Engineer: The target is the res subunit of a type III restriction enzyme from Bacteroidales: MTLRNYQETISDSAAESLHTCGMAYLAMEVRTGKTFTALAAAGKYGAKNVLFVTKKNALPSIEADYGTLSPAYALKAVNFESLHKVTGTYDLIIIDEAHSVGVAFPKPSKKAQELKRICQGLSVMYLSGTPSPESYSQMYHQLWVSSHSPWAAFPNFYKWVNAGYVTKQTRVINGFSINDYSKLERTPILS

The starting minibinder is: MAEETRKLGQFFKTILHSPEDLREVDEAVEEAEKEFEKIPEKEEMKLLFKYFKKFMDIVKRYASR

The two are predicted to dock like this:
Amino acid sequence: MTLRNYQETISDSAAESLHTCGMAYLAMEVRTGKTFTALAAAGKYGAKNVLFVTKKNALPSIEADYGTLSPAYALKAVNFESLHKVTGTYDLIIIDEAHSVGVAFPKPSKKAQELKRICQGLSVMYLSGTPSPESYSQMYHQLWVSSHSPWAAFPNFYKWVNAGYVTKQTRVINGFSINDYSKLERTPILS
Amino acid sequence: MAEETRKLGQFFKTILHSPEDLREVDEAVEEAEKEFEKIPEKEEMKLLFKYFKKFMDIVKRYASR
């Protein structure tokens, strides 16, 4: 099976991002070959043992696409509700429905907590039919599950959201003043 | 946190498929790298969040097309 040109471009970009920063996000509309593109990107990345996490009703389709593509790596496909049972060694985690990972805040959902445990130390590829979550706040836990998260300096959601909360009083320190009131609400997303 | 910002920009570039949007992310990363050299360590978290928001705005604009 040969990928289409846009699938080649996306899979090349994803493989590069996995190499350089340990994470990639594939946002592809339905019927554009999202699964094939993700599986191809895993091969280009050089994965050897891939865990593919998705909805239960998608598992047969994932297995069929894997069989058709027939890549050189091993694949285990599981649904989100079975994460607690997952065993084995992996070098890449593919998380389908990535927008669903960050829906709970300020505390991470059970799903996000299980994913963080499983993704520890591993490269992560996120898949979604849409590029944008409903709010900026959903991006915290979505990326937080990865060891390569840019949120490493933030110990929790509250510290992360408050990083954009600026008051004049806290900004007048040692002779330099940022006199603009720059603050975000407790839900900082203006989508 | 310049490295974290660069990683975040690269992550968001995997969403974007427009040369203009890719360039805008690259320019923002270069700008961020310069700013991180000039600010106190305690302000780096705020600057990272500033650029996260900028990348999100680029993605939302792209998604709206």
């Amino acid at each position: 099976m040969t990928l289409r040109n846009y699938q080649e471009t996306i899979s090349d970009s994803a493989a590069e991002s996995l190499h350089t920063c340990g994470m990639a996000y594939l946002a592809m509309e339905v019927r554009t070959g999202k699964t094939f593109t993700a599986l191809a990107a895993a091969g280009k990345y050089g994965a050897k043992n891939v865990l593919f996490v998705t909805k239960k009703n998608a598992l047969p389709s994932i297995e069929a696409d894997y069989g058709t593509l027939s890549p050189a790596y091993a694949l285990k496909a599981v649904n989100f509700e079975s994460l607690h049972k997952v065993t084995g060694t992996y070098d890449l985690i593919i998380i389908d429905e990535a927008h669903s990972v960050g829906v709970a805040f300020p505390k991470p959902s059970k799903k996000a907590q299980e994913l963080k445990r499983i993704c520890q130390g591993l490269s992560v590829m996120y898949l979604s039919g849409t590029p944008s979550p409903e709010s900026y706040s959903q991006m915290y836990h979505q990326l937080w599950v990865s060891s390569h998260s840019p949120w490493a300096a933030f110990p929790n959601f509250y510290k992360w959201v408050n990083a954009g909360y600026v008051t004049k009083q806290t900004r007048v320190i040692n002779g330099f003043s940022i006199n603009d009131y720059s603050k975000l609400e407790r839900t900082p997303i203006l989508s | 946190m310049a490295e974290e910002t660069r990683k975040l920009g690269q992550f968001f570039k995997t969403i974007l498929h427009s040369p203009e949007d890719l360039r805008e992310v690259d320019e923002a990363v270069e700008e961020a790298e310069k700013e991180f050299e000039k600010i106190p360590e305690k302000e780096e978290m705020k600057l990272l969040f500033k650029y996260f928001k900028k990348f999100m705005d680029i993605v939302k604009r792209y998604a709206s097309r």

Analyst: Nothing here is measured; all structures and effects on binding are a model's predictions.

Engineer: In the binder, should I avoid phenylalanine 49 to glutamine with arginine 61 to aspartate?

Analyst: Yes, predicted binding drops. Phe49, on binder helix 3, rests against target Trp160 and Gly164, while Arg61 has no lasting contact. The variant has no reliable pose. Losing the ring may matter, but this pair cannot show that.

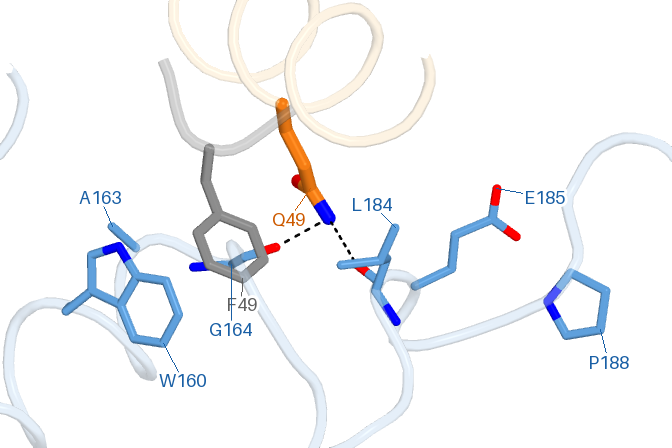
Phenylalanine 49 (gray) to glutamine (orange), with target Trp160 and Gly164 in blue. The close-ups each come from a single predicted structure, whose polar contacts are dashed; some don't hold up in repeat predictions, and the text doesn't count them.

Engineer: Is binding preserved, improved or reduced after phenylalanine 11 to alanine with lysine 42 to histidine?

Analyst: Reduced, in the prediction. Phe11, on helix 1, nestles among target Met23, Ala24, Tyr25, Tyr126 and Leu143; binder Lys42 has no steady partner. Alanine probably leaves that hydrophobic pocket empty, though the new placement is uncertain.

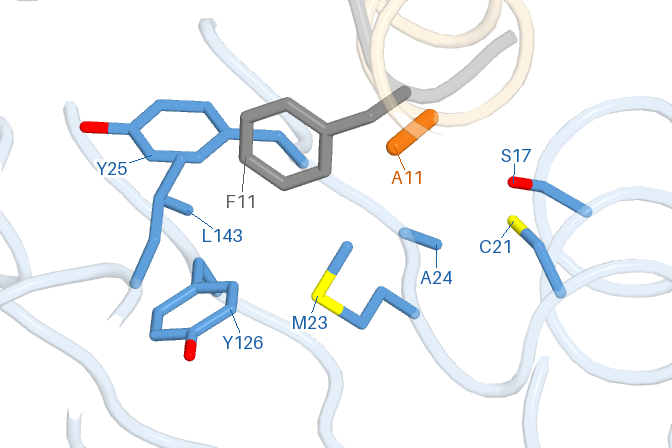
Phenylalanine 11 to alanine, with target Met23, Tyr25, Tyr126 and Leu143.

Engineer: Is lysine 7 to tyrosine with alanine 63 to isoleucine worth synthesizing for tighter binding?

Analyst: No, it is predicted to bind far worse. Lys7 lies against target Cys21, and binder Ala63 against target Pro131. Both swaps add bulk, but without a dependable pose, crowding is only a guess.

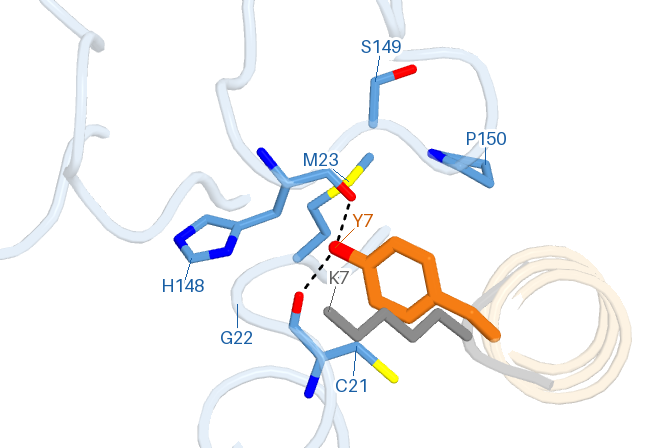
Lysine 7 to tyrosine, with target Cys21 and Pro150.

Engineer: I only have budget for improvements. Does phenylalanine 49 to glutamine alone qualify?

Analyst: It doesn't; computed binding falls. The model cannot place this design with confidence. A polar amide presumably replaces the ring poorly against target Trp160 and Gly164.

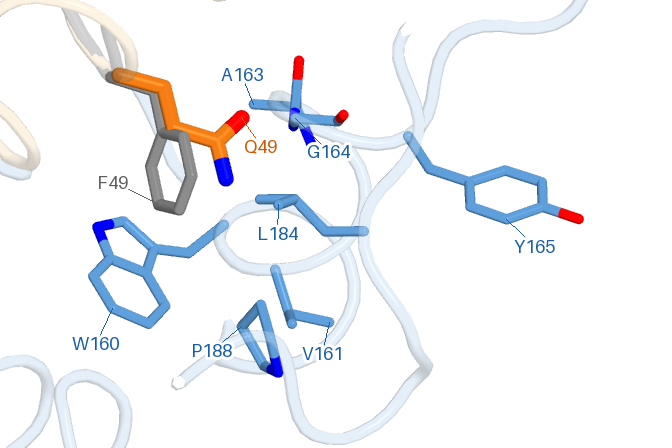
Phenylalanine 49 to glutamine, laid onto the earlier pose, with target Trp160 and Gly164.

Engineer: Does leucine 8 to lysine with phenylalanine 49 to tyrosine leave binding unchanged?

Analyst: No, predicted binding falls sharply. Lysine brings a charge where Leu8 meets target Pro150 and Trp151, and tyrosine adds a hydroxyl to the ring beside target Trp160. Either could be costly to bury, and no trustworthy pose emerges.

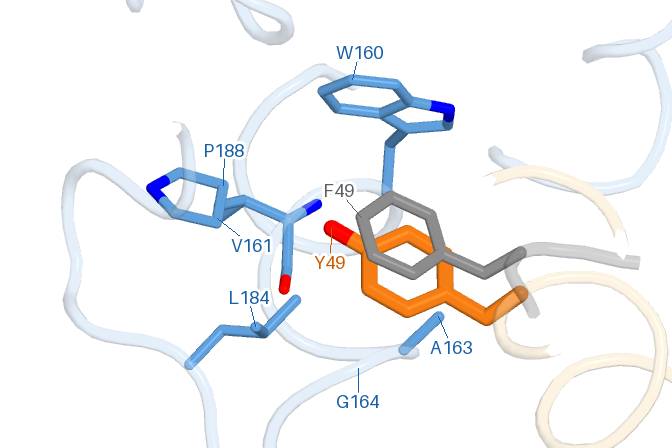
Phenylalanine 49 to tyrosine, laid onto the earlier pose, with target Trp160 and Gly164.

Engineer: Is binding gained or reduced with lysine 60 to isoleucine and arginine 61 to aspartate?

Analyst: Gained, the model predicts, so both swaps enter the running best. Lys60 leans on target Tyr136, whereas Ile60 only grazes it, and position 61 still has no steady partner. The binder shifts, moving its Leu48 from target Phe154 to Pro150. These contacts don't clearly explain the gain.

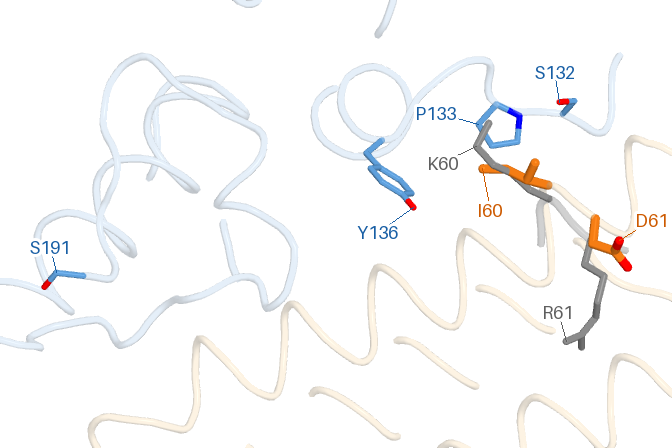
Lysine 60 to isoleucine and arginine 61 to aspartate, with target Pro133 and Tyr136.

Engineer: Should I avoid lysine 46 to arginine with tyrosine 62 to glycine?

Analyst: Yes, modelled binding drops. Arg46 gains a faint touch on target Tyr165, and Gly62 loses one on target Pro131. Binder Lys53 adds hydrogen bonds, but binder Leu48, Phe52 and Met56 part from target Pro150, Met139 and Pro133, respectively. Glycine may also loosen helix 3.

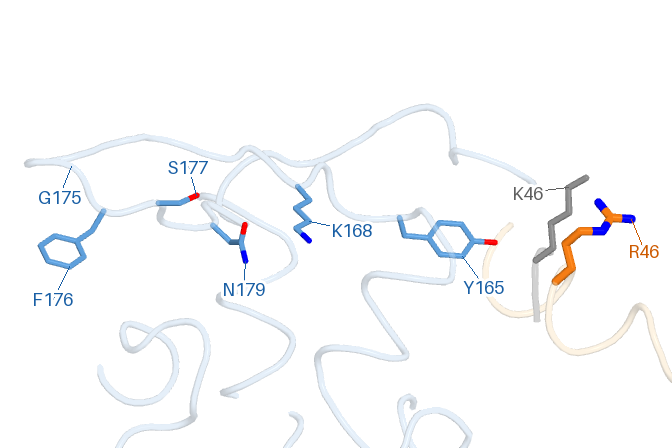
Lysine 46 to arginine, with target Tyr165.

Engineer: Is binding preserved, improved or reduced after threonine 14 to isoleucine with lysine 46 to leucine?

Analyst: Greatly reduced, by prediction. Thr14 hydrogen-bonds to the backbone of target Tyr25, while binder Lys46 has no stable contact here. Isoleucine's lack of a hydroxyl is a plausible cause, though the pose is unresolved and two swaps are involved.

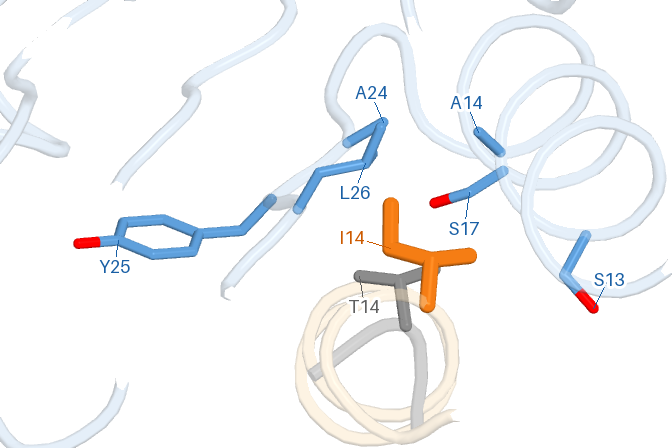
Threonine 14 to isoleucine, with target Ala24 and Tyr25.

Engineer: Is lysine 38 to glutamate with lysine 53 to phenylalanine worth making?

Analyst: Likely yes; predicted binding improves, and both carry forward. Position 38, on helix 2, stays off the interface. Phe53 keeps the lysine's contact with target Tyr136 and adds target Val166, while binder Phe49 and Ile60 settle against target Gly164 and Tyr136, respectively. A ring may suit this nonpolar patch, but neither swap is tested alone.

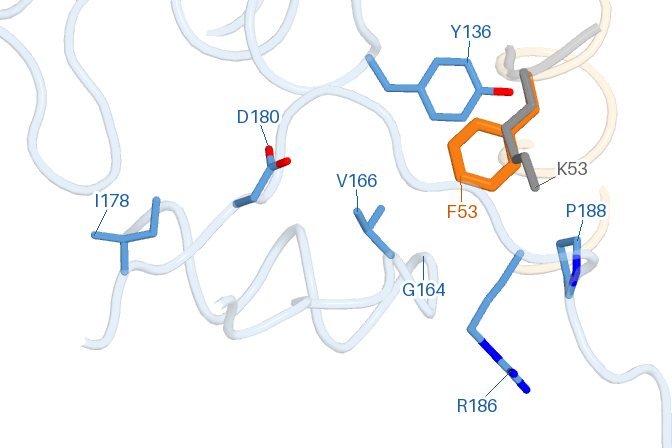
Lysine 53 to phenylalanine, with target Tyr136 and Val166.

Engineer: On this running best, does phenylalanine 49 to glutamine qualify for my budget?

Analyst: It doesn't; expected binding drops steeply. Phe49 now sits among target Trp151, Phe154, Trp160, Ala163 and Gly164. Glutamine yields no convincing pose, consistent with an aromatic pocket that needs a large hydrophobic occupant.

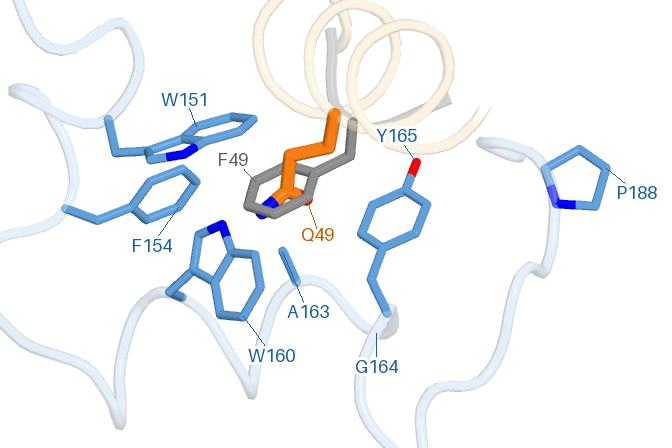
Phenylalanine 49 to glutamine, with target Trp151, Phe154 and Trp160.

Engineer: Does glutamine 10 to isoleucine leave binding unchanged?

Analyst: No, predicted binding rises, and the swap joins the running best. On helix 1, isoleucine keeps glutamine's contact with target Ser17 and adds target Thr20, whose methyl group may suit a nonpolar neighbour. Binder Phe52 also reaches target Leu143, and binder Ile60 reaches target Ser135.

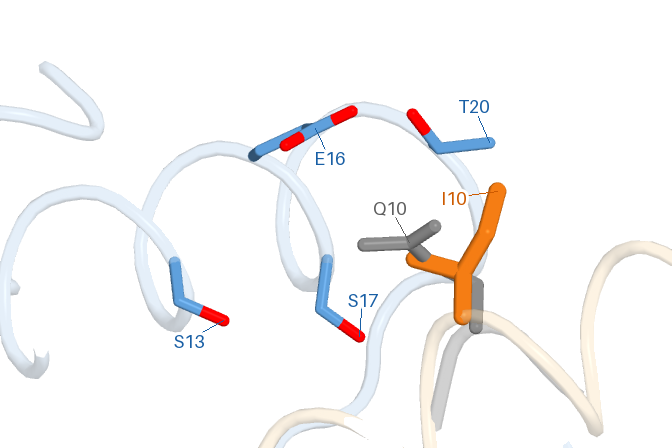
Glutamine 10 to isoleucine, with target Ser17 and Thr20.

Engineer: Is binding gained or reduced with glutamate 4 to leucine and lysine 7 to methionine?

Analyst: Heavily reduced, in the model. Position 4 still brushes target Pro150, and position 7 still meets target Cys21. Binder Lys46 loses a contact it has by now with target Tyr165, which hardly explains so large a drop.

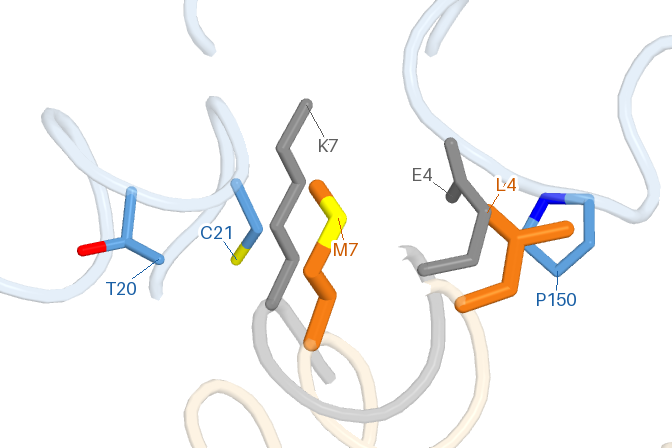
Glutamate 4 to leucine and lysine 7 to methionine, with target Cys21 and Pro150.

Engineer: Should I avoid isoleucine 10 to leucine with phenylalanine 53 to histidine?

Analyst: Yes, predicted binding is far weaker. Leu10 retains target Ser17 and Thr20. His53 keeps target Tyr136 but trades Gly164 for Ser182, hydrogen-bonding to its backbone. The binder shifts, and its Phe49 loses target Phe154, Ala163 and Gly164, which may outweigh the new bond.

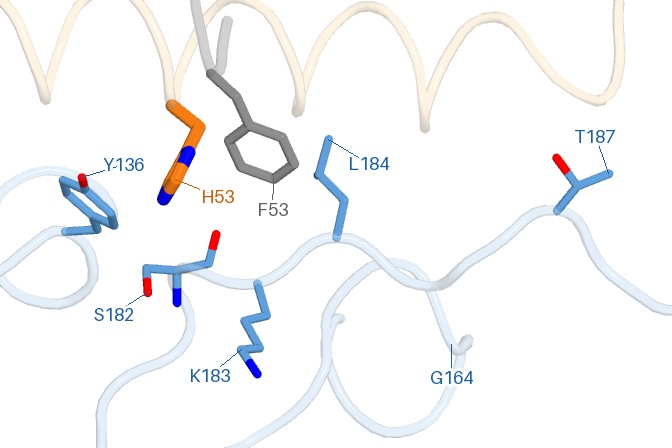
Phenylalanine 53 to histidine, with target Tyr136, Gly164 and Ser182.

Engineer: Is binding preserved, improved or reduced after phenylalanine 49 to asparagine?

Analyst: Much reduced, as computed. Asn49 hydrogen-bonds to target Trp151 and touches target Tyr165, but gives up the rest of the ring's pocket. Binder Phe11 also loses target Tyr126. One polar bond apparently cannot replace broad hydrophobic packing.

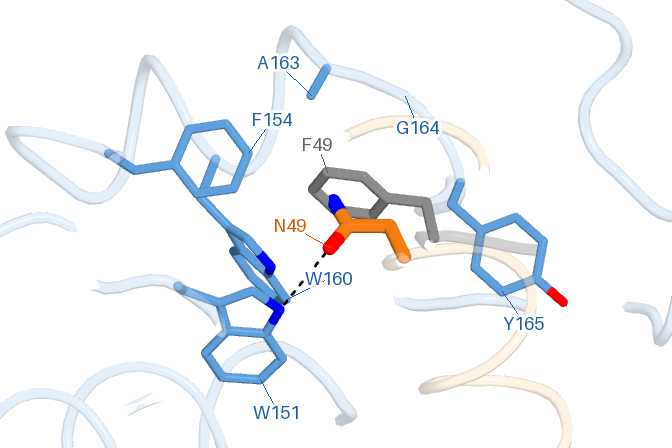
Phenylalanine 49 to asparagine, with target Trp151, Trp160 and Tyr165.

Engineer: Is threonine 14 to valine worth synthesizing?

Analyst: No, it is expected to bind far worse, and its placement is unreliable. Valine has nearly threonine's shape, with a methyl replacing the hydroxyl. That points to the hydrogen bond with the backbone of target Tyr25 as the important loss.

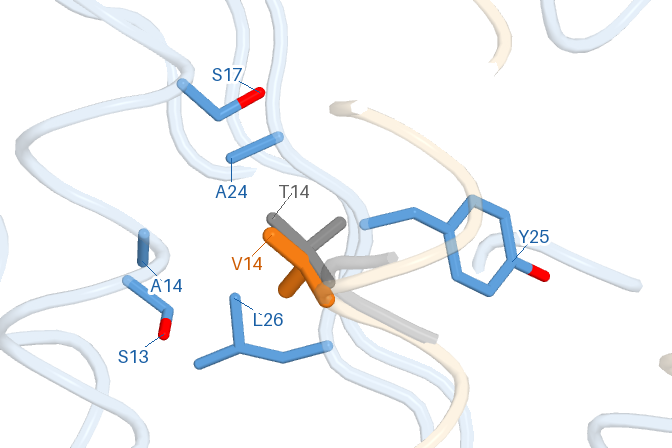
Threonine 14 to valine, with target Ala24 and Tyr25.

Engineer: Does methionine 45 to valine with alanine 63 to phenylalanine earn a place in my budget?

Analyst: It doesn't; predicted binding plunges. Met45 skims target Trp151, whereas Val45 meets target Phe154. Phe63 keeps target Pro131 and adds Ala27. However, binder Leu48, Phe52 and Ile60 lose target Trp151, Leu143 and Glu134, respectively, so gains toward the ends of helix 3 may cost packing between them.

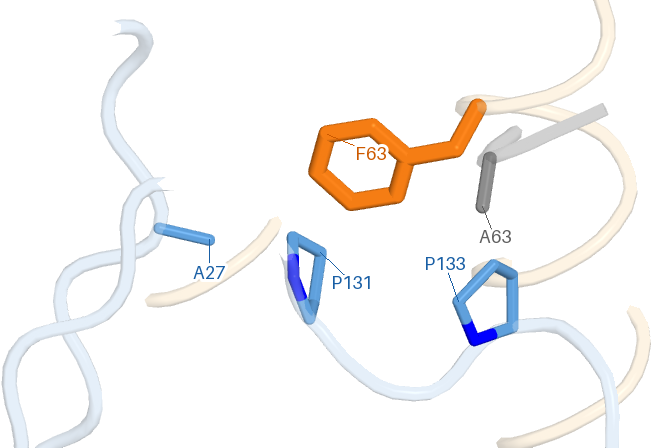
Alanine 63 to phenylalanine, with target Ala27 and Pro131.

Engineer: Does phenylalanine 11 to tyrosine with leucine 48 to isoleucine leave binding unchanged?

Analyst: No, modelled binding falls a long way. Tyrosine adds a hydroxyl to the ring in the pocket by target Met23 and Leu143, and isoleucine changes the branching where Leu48 meets target Trp151. Either might fit badly; there is no credible pose to tell.

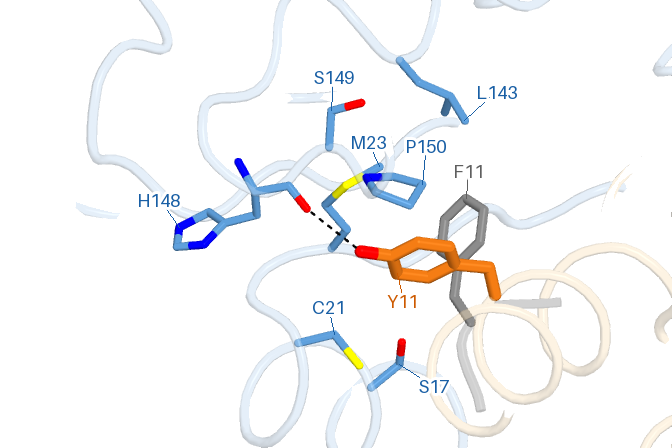
Phenylalanine 11 to tyrosine, with target Met23 and Leu143.

Engineer: Is binding gained or reduced with phenylalanine 53 to valine and isoleucine 60 to leucine?

Analyst: Strongly reduced, the model predicts. Both positions keep target Tyr136, but Val53 trades target Gly164 for Ile189, and Leu60 trades target Ser135 for Arg186. Binder Phe49 loses target Phe154, suggesting that helix 3 sits less snugly.

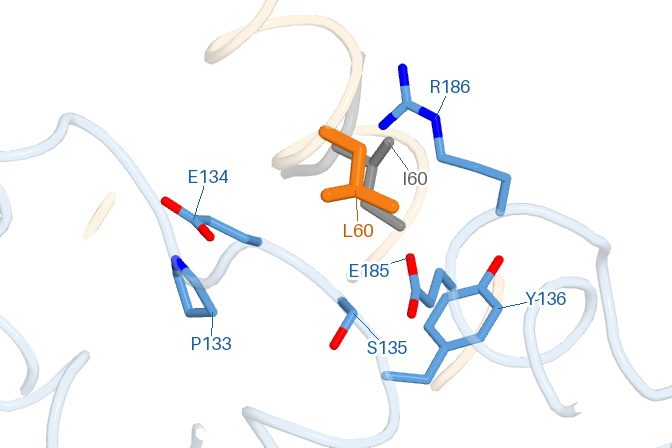
Isoleucine 60 to leucine, with target Glu134, Tyr136 and Arg186.

Engineer: Which design is best overall?

Analyst: The one combining glutamine 10 to isoleucine, lysine 38 to glutamate, lysine 53 to phenylalanine, lysine 60 to isoleucine and arginine 61 to aspartate. It has a confidently modelled interface and is predicted to bind far better than the start: MAEETRKLGIFFKTILHSPEDLREVDEAVEEAEKEFEEIPEKEEMKLLFKYFFKFMDIVIDYASR

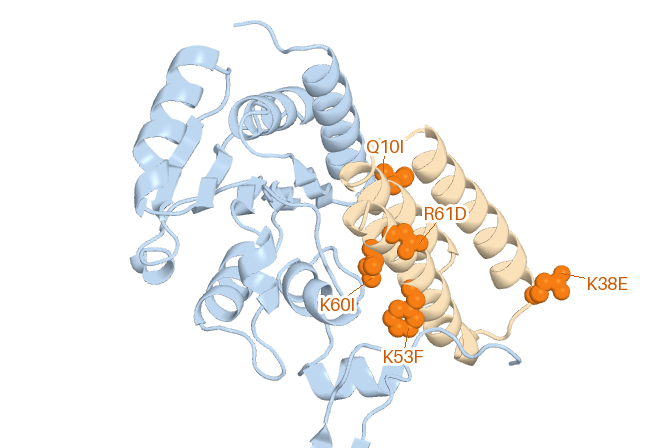
The final complex, with the target pale blue, the binder pale orange and the changed side chains as orange spheres.

Engineer: What does this target want from a binder?

Analyst: The predictions favor hydrophobic packing from two helices, with a few precise polar contacts. On helix 1, they favor Phe11 in the pocket around target Tyr25 and Leu143, Thr14 bonding to the target backbone, and isoleucine at 10 against target Ser17 and Thr20.

On helix 3, they favor Phe49 among target Trp151, Phe154 and Trp160. Binder Phe53 and Ile60 flank target Tyr136, though their support comes only from paired swaps. Binder Phe52 and Met56 cover target Met139, and binder Asp57 hydrogen-bonds to target Tyr136 and forms a salt bridge with target Arg186; those three binder positions are never varied.

The predictions argue most clearly against polar amides at 49 and removing the hydroxyl at 14. Paired swaps also caution against altering the rings at 11 and 53, putting a charge at 8, replacing Lys7 or enlarging Ala63.